# Mutating an antibody Fv against an EthD domain-containing protein

The target, an EthD domain-containing protein from Penicillium: MPEAKKLVRVTVVLYRNPALTEDEFHRYWSEVHGPLVRGWLARHGIVKYTQNHTPSKLRQIMSQMNWQNDAVNFDDADGTGEVWMESLESFGAATKDPYYIEKVVPDEKYLLDVSRIRMSIGYEEHHVEEGMVRES

The starting Fv, with heavy and light chains each numbered sequentially: VH: QVQLVQSGAEVKKPGASVKVSCKASGYTDFRSVIHWVRQAPGQGLEYMGWISLYSDQTNYAQKFQGRVTMTRDTSISTVYMEVRRLRSDDTAVYYCATLFFHGHVWGQGTLVTVSS VL: DIVMTQSPSSLSASVGDRVTITCRASQNIDIALHWYQHEPGKAPKLLIYATSFRKGGVTSRFSGSGSGTDFTLTISTLQPEDFATYYCLQDLESTDTFGGGTKVDIK

Computed backbone of the complex, before any changes:
């Protein structure tokens, strides 16, 4: 398409299963869980999937910066997963695939504290992209 | 620990049906699906499909679509696998299993013999 | 369905040998390839999952490698207890497929 459609973005905030160390979580998420889900996501119309790894070392860097607002709260999530799609139909289709129940759900329960998962749904507006100001 | 205990061996004639049970027991939350796999004499392992104890969802390998039905009874933590219109080449040991990497368990197997 | 071609179908080797077993998928399966050991009279045992990850309690002489369509199980130093049939399993999509098996005979 000459112009990109406005994509829906789903953000999932993730906390590791307390039975896992940080290193075990980040390695498994990257090397086992990522490959386990990426084919499934792609065949259901997910156009982009990213893992944002937020280990305590990186979170500590942010908390040590000089902030003018003392009420800033630093999330202790271990990461966020993000997916982009043209419509929420893709998300619904993915969760109706038998693969979701067979493979994805058990792996999530191994990897994550599922009681702490948070989700949000939105769209992006790009005001700066690749270092360039965007006006539309 | 989770254990999977299957019903006993069966002898059937061609054209009949067989229903094998698989009871899940143990202390941990049973969180994955139960898979069915068979092995005919002198042959390798053959995947048949799965059923969820929690959602009542099923999925069948294409070869078995239309001949195999899986059902559950959650009150006794048991799943069933039924093969209809049996043929002699359905003679096999049938296994139920959890194939999740971190909770991998197999039942003891059930021999089903189909003979005239 | 995705077809898994496993080779060899059987082999004989001496204790101490390095053994390699291969599986080839009919299409790209990413890393969704797992290795099982099946001894006569016992249930199958998971050795390697997601191509190269060793299941807890599995001896380090077993290793897996590959990606896409070509995968290998290696036994670095064959032991008498490794007499068994080995199967690969792919689970890229909702329906799993086993390879045909490799019977390993110890001389």
């Amino acid at each position: 398409m000459p112009e990109a459609k406005k994509l829906v973005r789903v953000t999932v905030v993730l906390y590791r299963n307390p039975a896992l160390t940080e290193d075990e979580f980040h390695r498994y998420w990257s090397e086992v869980h990522g490959p386990l889900v990426r084919g499934w996501l792609a065949r259901h119309g997910i156009v982009k999937y990213t893992q944002n790894h937020t280990p305590s070392k990186l979170r500590q860097i942010m908390s040590q910066m000089n902030w003018q607002n003392d009420a800033v709260n630093f999330d202790d999530a271990d990461g966020t997963g993000e997916v982009w799609m043209e419509s929420l139909e893709s998300f619904g289709a993915a969760t109706k695939d038998p693969y979701y129940i067979e493979k994805v759900v058990p792996d999530e329960k191994y990897l994550l504290d599922v009681s702490r998962i948070r989700m949000s749904i939105g769209y992006e507006e790009h005001h700066v992209e690749e270092g360039m100001v965007r006006e539309s | 620990q989770v254990q999977l205990v299957q019903s006993g061996a069966e002898v059937k004639k061609p054209g009949a049906s067989v229903k094998v049970s698989c009871k899940a027991s143990g202390y941990t939350d049973f969180r994955s699906v139960i898979h069915w796999v068979r092995q005919a004499p002198g042959q390798g392992l053959e995947y048949m499909g799965w059923i969820s104890l929690y959602s009542d969802q099923t999925n069948y390998a294409q070869k078995f679509q239309g001949r195999v039905t899986m059902t559950r009874d959650t009150s006794i933590s048991t799943v069933y696998m039924e093969v209809r219109r049996l043929r002699s080449d359905d003679t096999a040991v049938y296994y139920c299993a959890t194939l999740f990497f971190h909770g991998h368990v197999w039942g003891q197997g059930t021999l089903v013999t189909v003979s005239s | 369905d995705i077809v898994m071609t496993q080779s060899p179908s059987s082999l004989s080797a001496s204790v101490g040998d390095r053994v390699t077993i291969t599986c080839r998928a009919s299409q790209n399966i990413d890393i969704a390839l797992h290795w099982y050991q099946h001894e006569p009279g016992k249930a199958p045992k998971l050795l390697i999952y997601a191509t190269s990850f060793r299941k807890g309690g599995v001896t380090s002489r077993f290793s897996g490698s590959g990606s896409g369509t070509d995968f290998t199980l290696t036994i670095s130093t064959l032991q008498p207890e490794d007499f068994a049939t080995y199967y690969c399993l792919q689970d890229l999509e909702s329906t799993d497929t086993f390879g045909g098996g490799t019977k390993v005979d110890i001389k």

All structures and binding outcomes here come from computation, not measurement.

## 1. Light 53 and 94

Light Phe53 rests on target Glu31 and Val32, while light Ser94 grazes target residues 97–99 and Glu102. Claim: light F53L + S94R binds better than the starting design, our current lead. Agree or disagree?

Disagree; predicted binding is far worse. The mutant has no reliable docked structure, so the losses cannot be traced to either mutation.

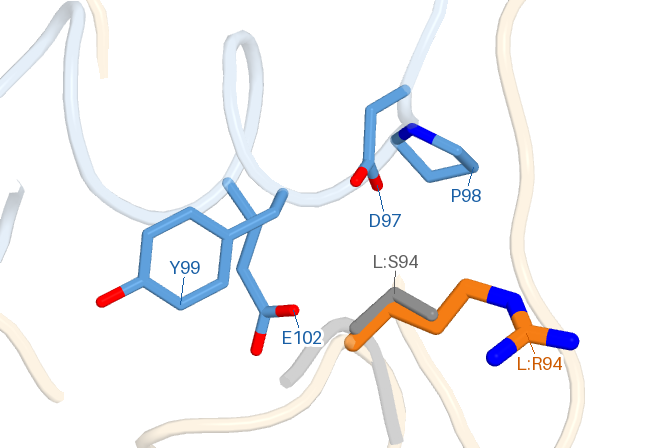
Light S94R near target Asp97, Pro98, Tyr99 and Glu102, with the old side chain gray, the new one orange and target residues blue. Here and below, any dashes link polar atoms that lie close in one sampled model; the text counts only contacts that most of the models share.

## 2. Heavy 31, light 30 and 49

Heavy Arg31 has no stable contact, light Asp30 forms a salt bridge with target Arg38, and light Tyr49 lies against target Val32. Does heavy R31V + light D30L + light Y49M raise, lower or preserve binding?

It lowers predicted binding sharply, leaving no dependable model of the complex. Leucine cannot pair with arginine's charge, which may be part of the cost.

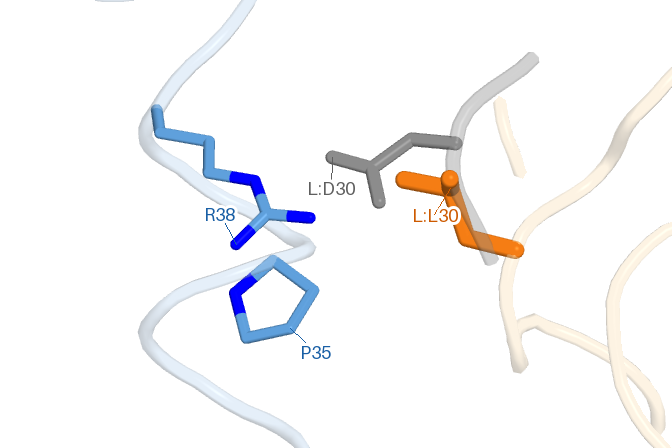
Light D30L near target Pro35 and Arg38.

## 3. Light 49, 91 and 94

Light Tyr49 touches target Val32, light Asp91 forms a salt bridge with target Lys103, and light Ser94 skims the surface. Is light Y49R + D91P + S94A a stronger binder?

No, it is predicted to be much weaker, and its placement is uncertain. Proline removes a charge and constrains CDR-L3, while arginine brings charge to a nonpolar contact; either could hurt.

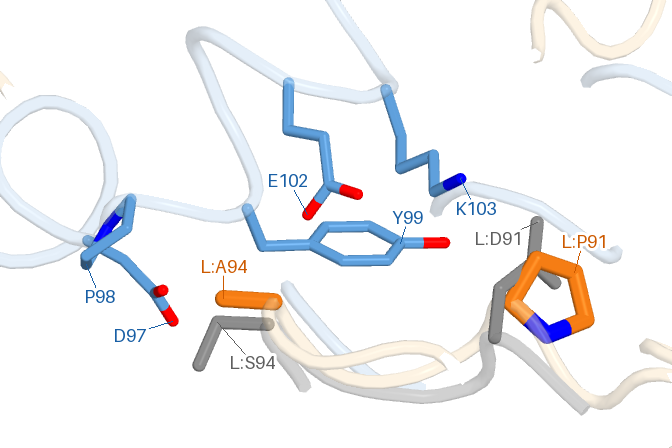
Light S94A + D91P near target Pro98, Tyr99, Glu102 and Lys103.

## 4. Light 93

Light Glu93 lies against target Arg43. Will light E93T let the binder engage the target more strongly?

No, far less strongly in the prediction. Threonine leaves Arg43 and only brushes target Tyr99 and Glu102. Heavy Phe101 gains contacts, while heavy His102 loses its hydrogen bond to target Tyr28. This single mutation suggests that glutamate's reach or negative charge matters near the arginine.

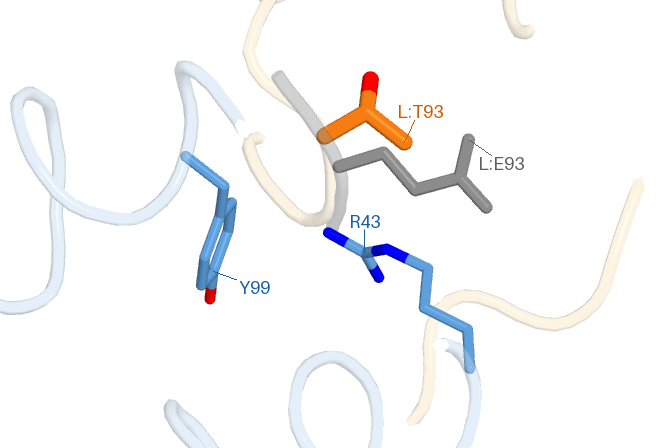
Light E93T near target Arg43 and Tyr99.

## 5. Light 32, 92 and 96

Light Ala32 makes no lasting contact, light Leu92 grazes target Arg43 and Tyr99, and light Asp96 sits near the similarly charged target Glu102. Claim: light A32L + L92Y + D96S beats the current lead. Agree or disagree?

Agree, predicted binding improves, and this mutant becomes the current lead. Light Leu32 covers target Pro35 and Leu36. Light Tyr92 meets target Gly39 and makes a backbone hydrogen bond with target Arg43. Light Ser96 hydrogen-bonds to target Lys103, and light Ser94 to target Glu102. Added packing and relieved repulsion plausibly outweigh the loss of heavy His102's hydrogen bond, though no mutation can be credited alone.

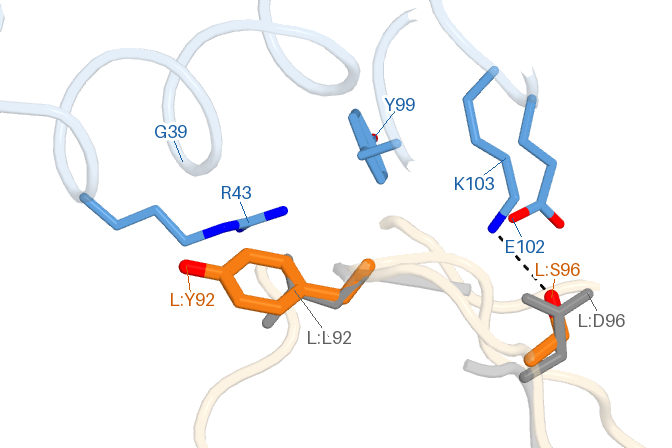
Light L92Y + D96S near target Gly39, Arg43, Glu102 and Lys103.

## 6. Heavy 29, 35 and 50

Heavy Asp29 forms a salt bridge with target Lys109, and heavy His35 touches target Glu102. Heavy Trp50 spans target Pro98, Ile101 and Glu102, hydrogen-bonding to the last. Does heavy D29W + H35Y + W50L raise, lower or preserve binding?

It greatly lowers computed binding. Heavy Trp29 finds no partner, heavy Tyr35 hardly reaches the target, and heavy Leu50 keeps only its packing on Glu102. Light Tyr92 also disengages. Losing the broad ring at heavy 50 probably contributes.

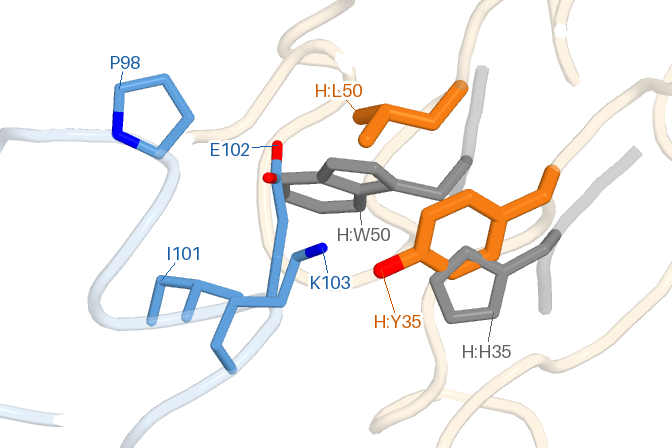
Heavy W50L + H35Y near target Pro98, Ile101, Glu102 and Lys103.

## 7. Heavy 50

Heavy Trp50 still covers target Pro98, Ile101 and Glu102. Is heavy W50I alone a stronger binder?

No, it is modelled as weaker. Isoleucine touches only Glu102, with no hydrogen bond, and heavy His35, heavy Asn59 and light Tyr92 lose contacts. Like leucine, it seems to lack what tryptophan offers here: a wide face and an NH for the carboxylate.

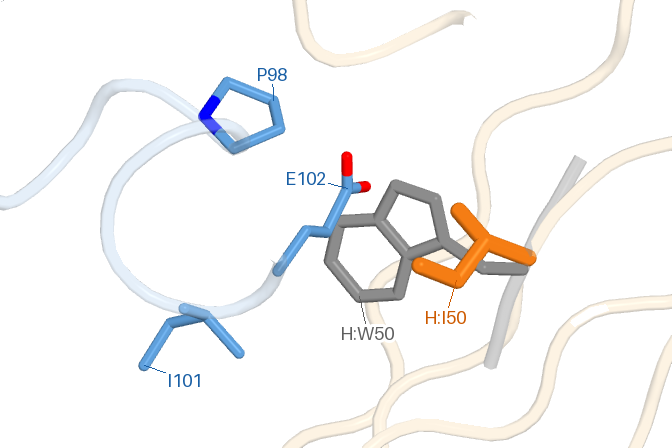
Heavy W50I near target Pro98, Ile101 and Glu102.

## 8. Heavy 55

Heavy Ser55, in CDR-H2, has no regular contact with the target. Will heavy S55I make the binder engage more strongly?

Yes, more strongly by prediction, and the mutation joins the current lead. Isoleucine reaches target Ile101, probably burying nonpolar surface that serine left open. Heavy Arg31 also settles against target Lys109, despite their matching charges.

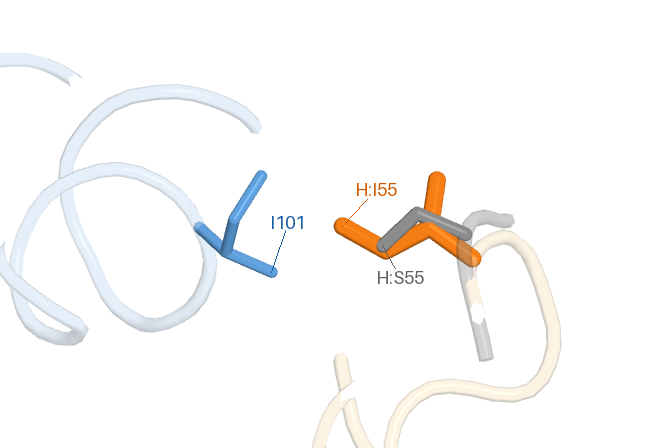
Heavy S55I beside target Ile101.

## 9. Heavy 100, light 50 and 96

Heavy Phe100 contacts target Pro106, Asp107 and Tyr110. Light Ala50 grazes target Val32, and light Ser96 hydrogen-bonds to target Lys103. Claim: heavy F100R + light A50G + light S96I beats the current lead. Agree or disagree?

Disagree; predicted binding is about equal, and the lead stands. Heavy Arg100 retains only Pro106, light Gly50 touches nothing, and the hydrogen bonds from light 94 and 96 disappear. Heavy His102 gains one to Tyr110, which may compensate, but the contacts do not fully explain the tie.

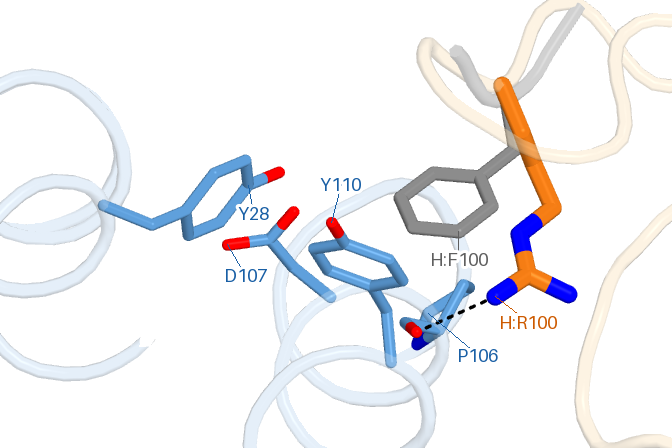
Heavy F100R near target Tyr28, Pro106, Asp107 and Tyr110.

## 10. Heavy 29 and light 53

Heavy Asp29 now only brushes target Lys109, while light Phe53 rests on target Glu31 and Val32. Does heavy D29P + light F53H raise, lower or preserve binding?

It raises predicted binding, and both mutations enter the current lead. Light His53 keeps the packing and adds a hydrogen bond to Glu31; a polar ring seems suited to this partly charged patch. Heavy Pro29 makes no stable contact but might stiffen CDR-H1, so the credit remains undivided.

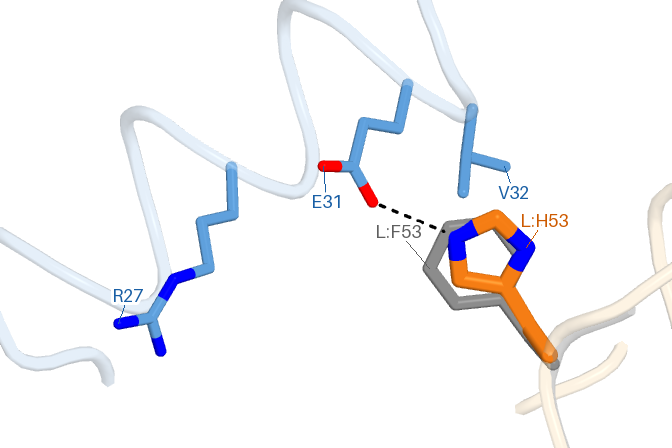
Light F53H near target Arg27, Glu31 and Val32.

## 11. Heavy 102 and light 51

In the current lead, heavy His102 touches target Tyr28 and Tyr110 and hydrogen-bonds to Tyr28. Light Thr51 has no steady partner. Is heavy H102Y + light T51A a stronger binder?

No, it is expected to be far weaker. Heavy Tyr102 touches both tyrosines without the hydrogen bond, and heavy Phe30 and Arg31 lose contacts. The longer side chain may displace the heavy chain, although light Ala51, still out of contact, could act indirectly.

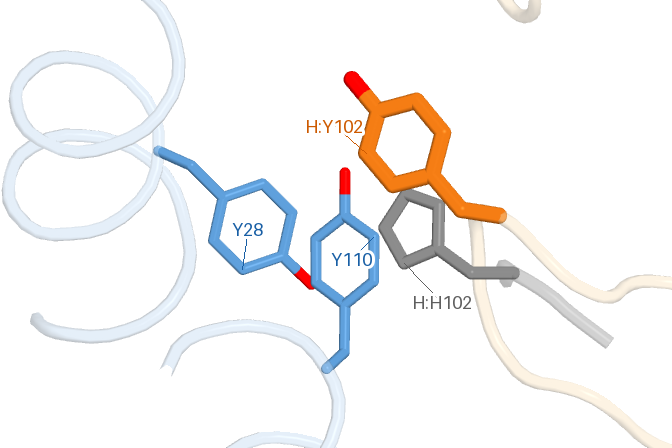
Heavy H102Y near target Tyr28 and Tyr110.

## 12. Heavy 102

Heavy His102 keeps its contacts with target Tyr28 and Tyr110. Will heavy H102W let the binder engage more strongly?

No, the prediction is weaker binding. Tryptophan touches both tyrosines, adds target Pro106 and hydrogen-bonds to target Asp107. Yet the bond to Tyr28 goes, and heavy Phe30, Arg31 and Val33 lose contacts. Both larger rings disturb CDR-H1, suggesting that histidine's compact size matters.

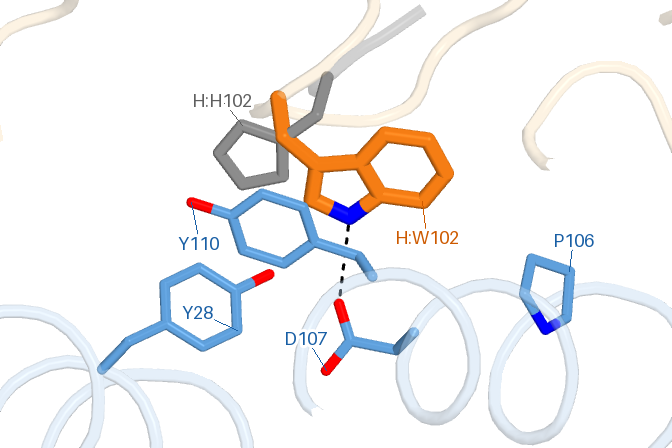
Heavy H102W near target Tyr28, Pro106, Asp107 and Tyr110.

## 13. Heavy 30 and 57, light 91

Heavy Phe30 contacts target Pro106, Lys109 and Tyr110. Heavy Gln57 skims target Pro98 and Ile101, and light Asp91 pairs with target Lys103. Claim: heavy F30W + heavy Q57I + light D91T beats the current lead. Agree or disagree?

Disagree; modelled binding is worse. Heavy Ile57 gains packing on Ile101, but heavy Trp30 loses Lys109, and light Thr91 touches Lys103 without a salt bridge. These losses, with thinner contact around Pro98, likely outweigh the gains.

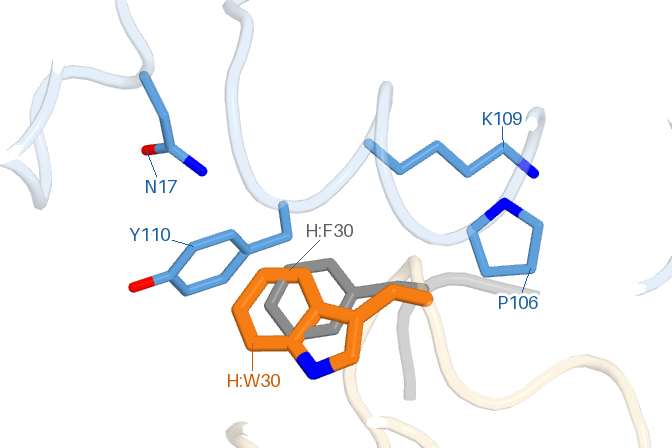
Heavy F30W near target Asn17, Pro106, Lys109 and Tyr110.

## 14. Light 32

Light Leu32 sits on target Pro35 and Leu36. Does light L32F raise, lower or preserve binding?

It lowers predicted binding substantially. Phenylalanine touches the same pair, but light Tyr49, light Tyr92 and heavy Asn59 lose their contacts. The bulkier, stiffer ring may prop the surfaces apart.

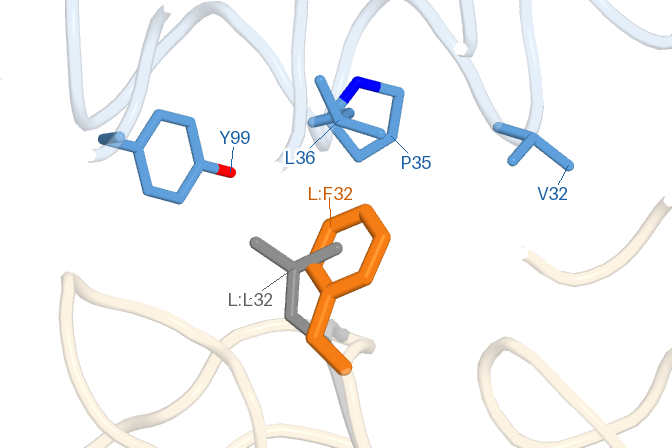
Light L32F near target Val32, Pro35, Leu36 and Tyr99.

## 15. Heavy 52

Heavy Ser52 only just reaches target Ile101. Is heavy S52F a stronger binder?

No, it is computed to be much weaker. Phenylalanine packs against Ile101, but heavy Ile55 loses that same partner, and heavy Phe30 and Asn59 lose contacts too. The ring apparently crowds an already occupied patch.

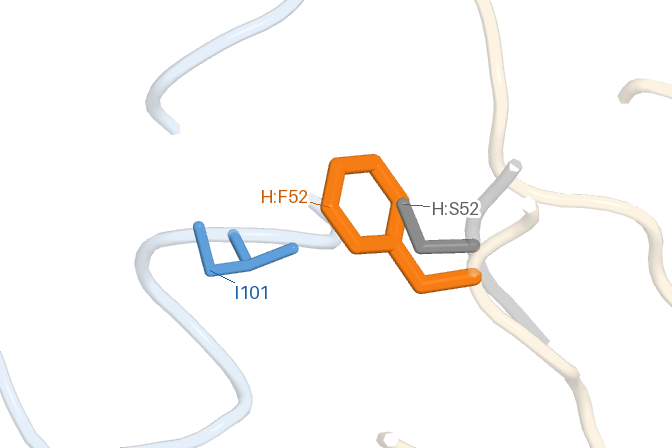
Heavy S52F beside target Ile101.

## 16. Heavy 30, light 30 and 49

Heavy Phe30 covers target Pro106, Lys109 and Tyr110, light Asp30 pairs with target Arg38, and light Tyr49 touches target Val32. Will heavy F30I + light D30N + light Y49N let the binder engage more strongly?

No, predicted engagement is far weaker, with no trustworthy bound structure. Two aromatic rings and a charge disappear together, and their separate costs are unknown.

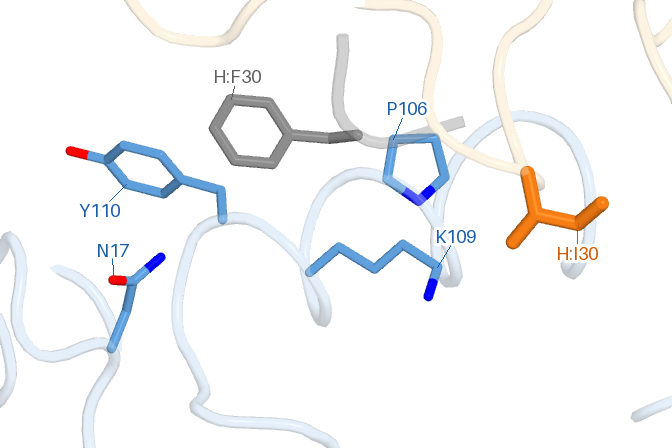
Heavy F30I, laid onto the earlier design's pose, near target Asn17, Pro106, Lys109 and Tyr110.

## 17. Heavy 30 and 59, light 94

Heavy Phe30 retains target Pro106, Lys109 and Tyr110. Heavy Asn59 and light Ser94 both touch target Pro98, and the serine hydrogen-bonds to target Glu102. Claim: heavy F30Q + heavy N59W + light S94Y beats the current lead. Agree or disagree?

Disagree; predicted binding is far worse. Heavy Gln30 merely grazes Lys109, heavy Trp59 makes no lasting contact, and light Tyr94 loses the hydrogen bond. Glutamine may be too polar for its patch, and the two rings too large for theirs.

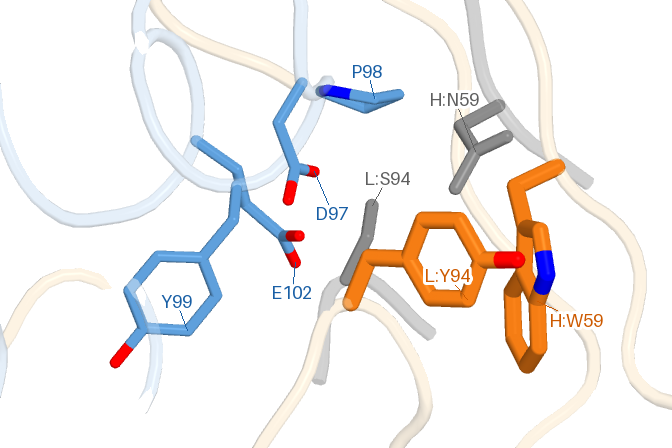
Light S94Y + heavy N59W near target Asp97, Pro98, Tyr99 and Glu102.

## What this target wants

The best design is mutant 10, carrying heavy D29P + S55I and light A32L + F53H + L92Y + D96S. It is predicted to bind far better than the start, with a confidently modelled interface.

Its sequence: VH: QVQLVQSGAEVKKPGASVKVSCKASGYTPFRSVIHWVRQAPGQGLEYMGWISLYIDQTNYAQKFQGRVTMTRDTSISTVYMEVRRLRSDDTAVYYCATLFFHGHVWGQGTLVTVSS VL: DIVMTQSPSSLSASVGDRVTITCRASQNIDILLHWYQHEPGKAPKLLIYATSHRKGGVTSRFSGSGSGTDFTLTISTLQPEDFATYYCLQDYESTSTFGGGTKVDIK

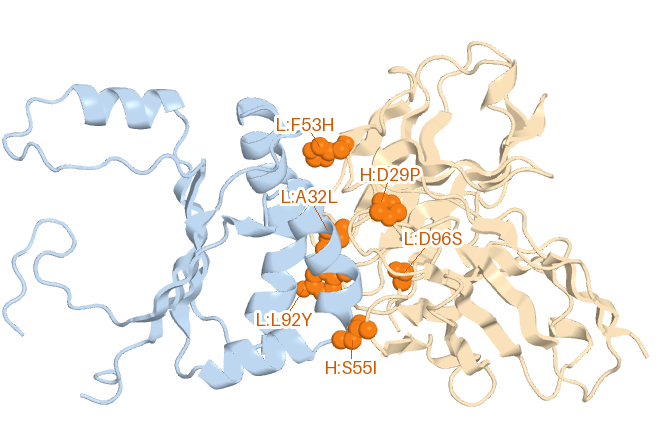
The whole final complex, with the target pale blue, the binder pale orange and side chains that differ from the start as orange spheres.

Along the target's helical surface from Pro98 to Tyr110, the predictions favor tryptophan at heavy 50 for Pro98, Ile101 and Glu102, isoleucine at heavy 55 for Ile101, and compact histidine at heavy 102 between Tyr110 and Tyr28. They lean toward phenylalanine at heavy 30 and small polar residues at heavy 59 and light 94, though these change only in combinations. Heavy Phe100 appears more negotiable.

From target Glu31 to Arg43, they favor histidine at light 53, leucine at light 32 and tyrosine at light 92, all introduced alongside other mutations. Light Glu93 is worth keeping. So, less certainly, are light Tyr49 on target Val32 and light Asp30 and Asp91, which pair with target Arg38 and Lys103.

The predictions argue against shrinking heavy 50 and against large rings at light 32, heavy 52 or heavy 102, where a new side chain can make contacts while costing others theirs. They also hint that light 96, near target Glu102, is better left uncharged.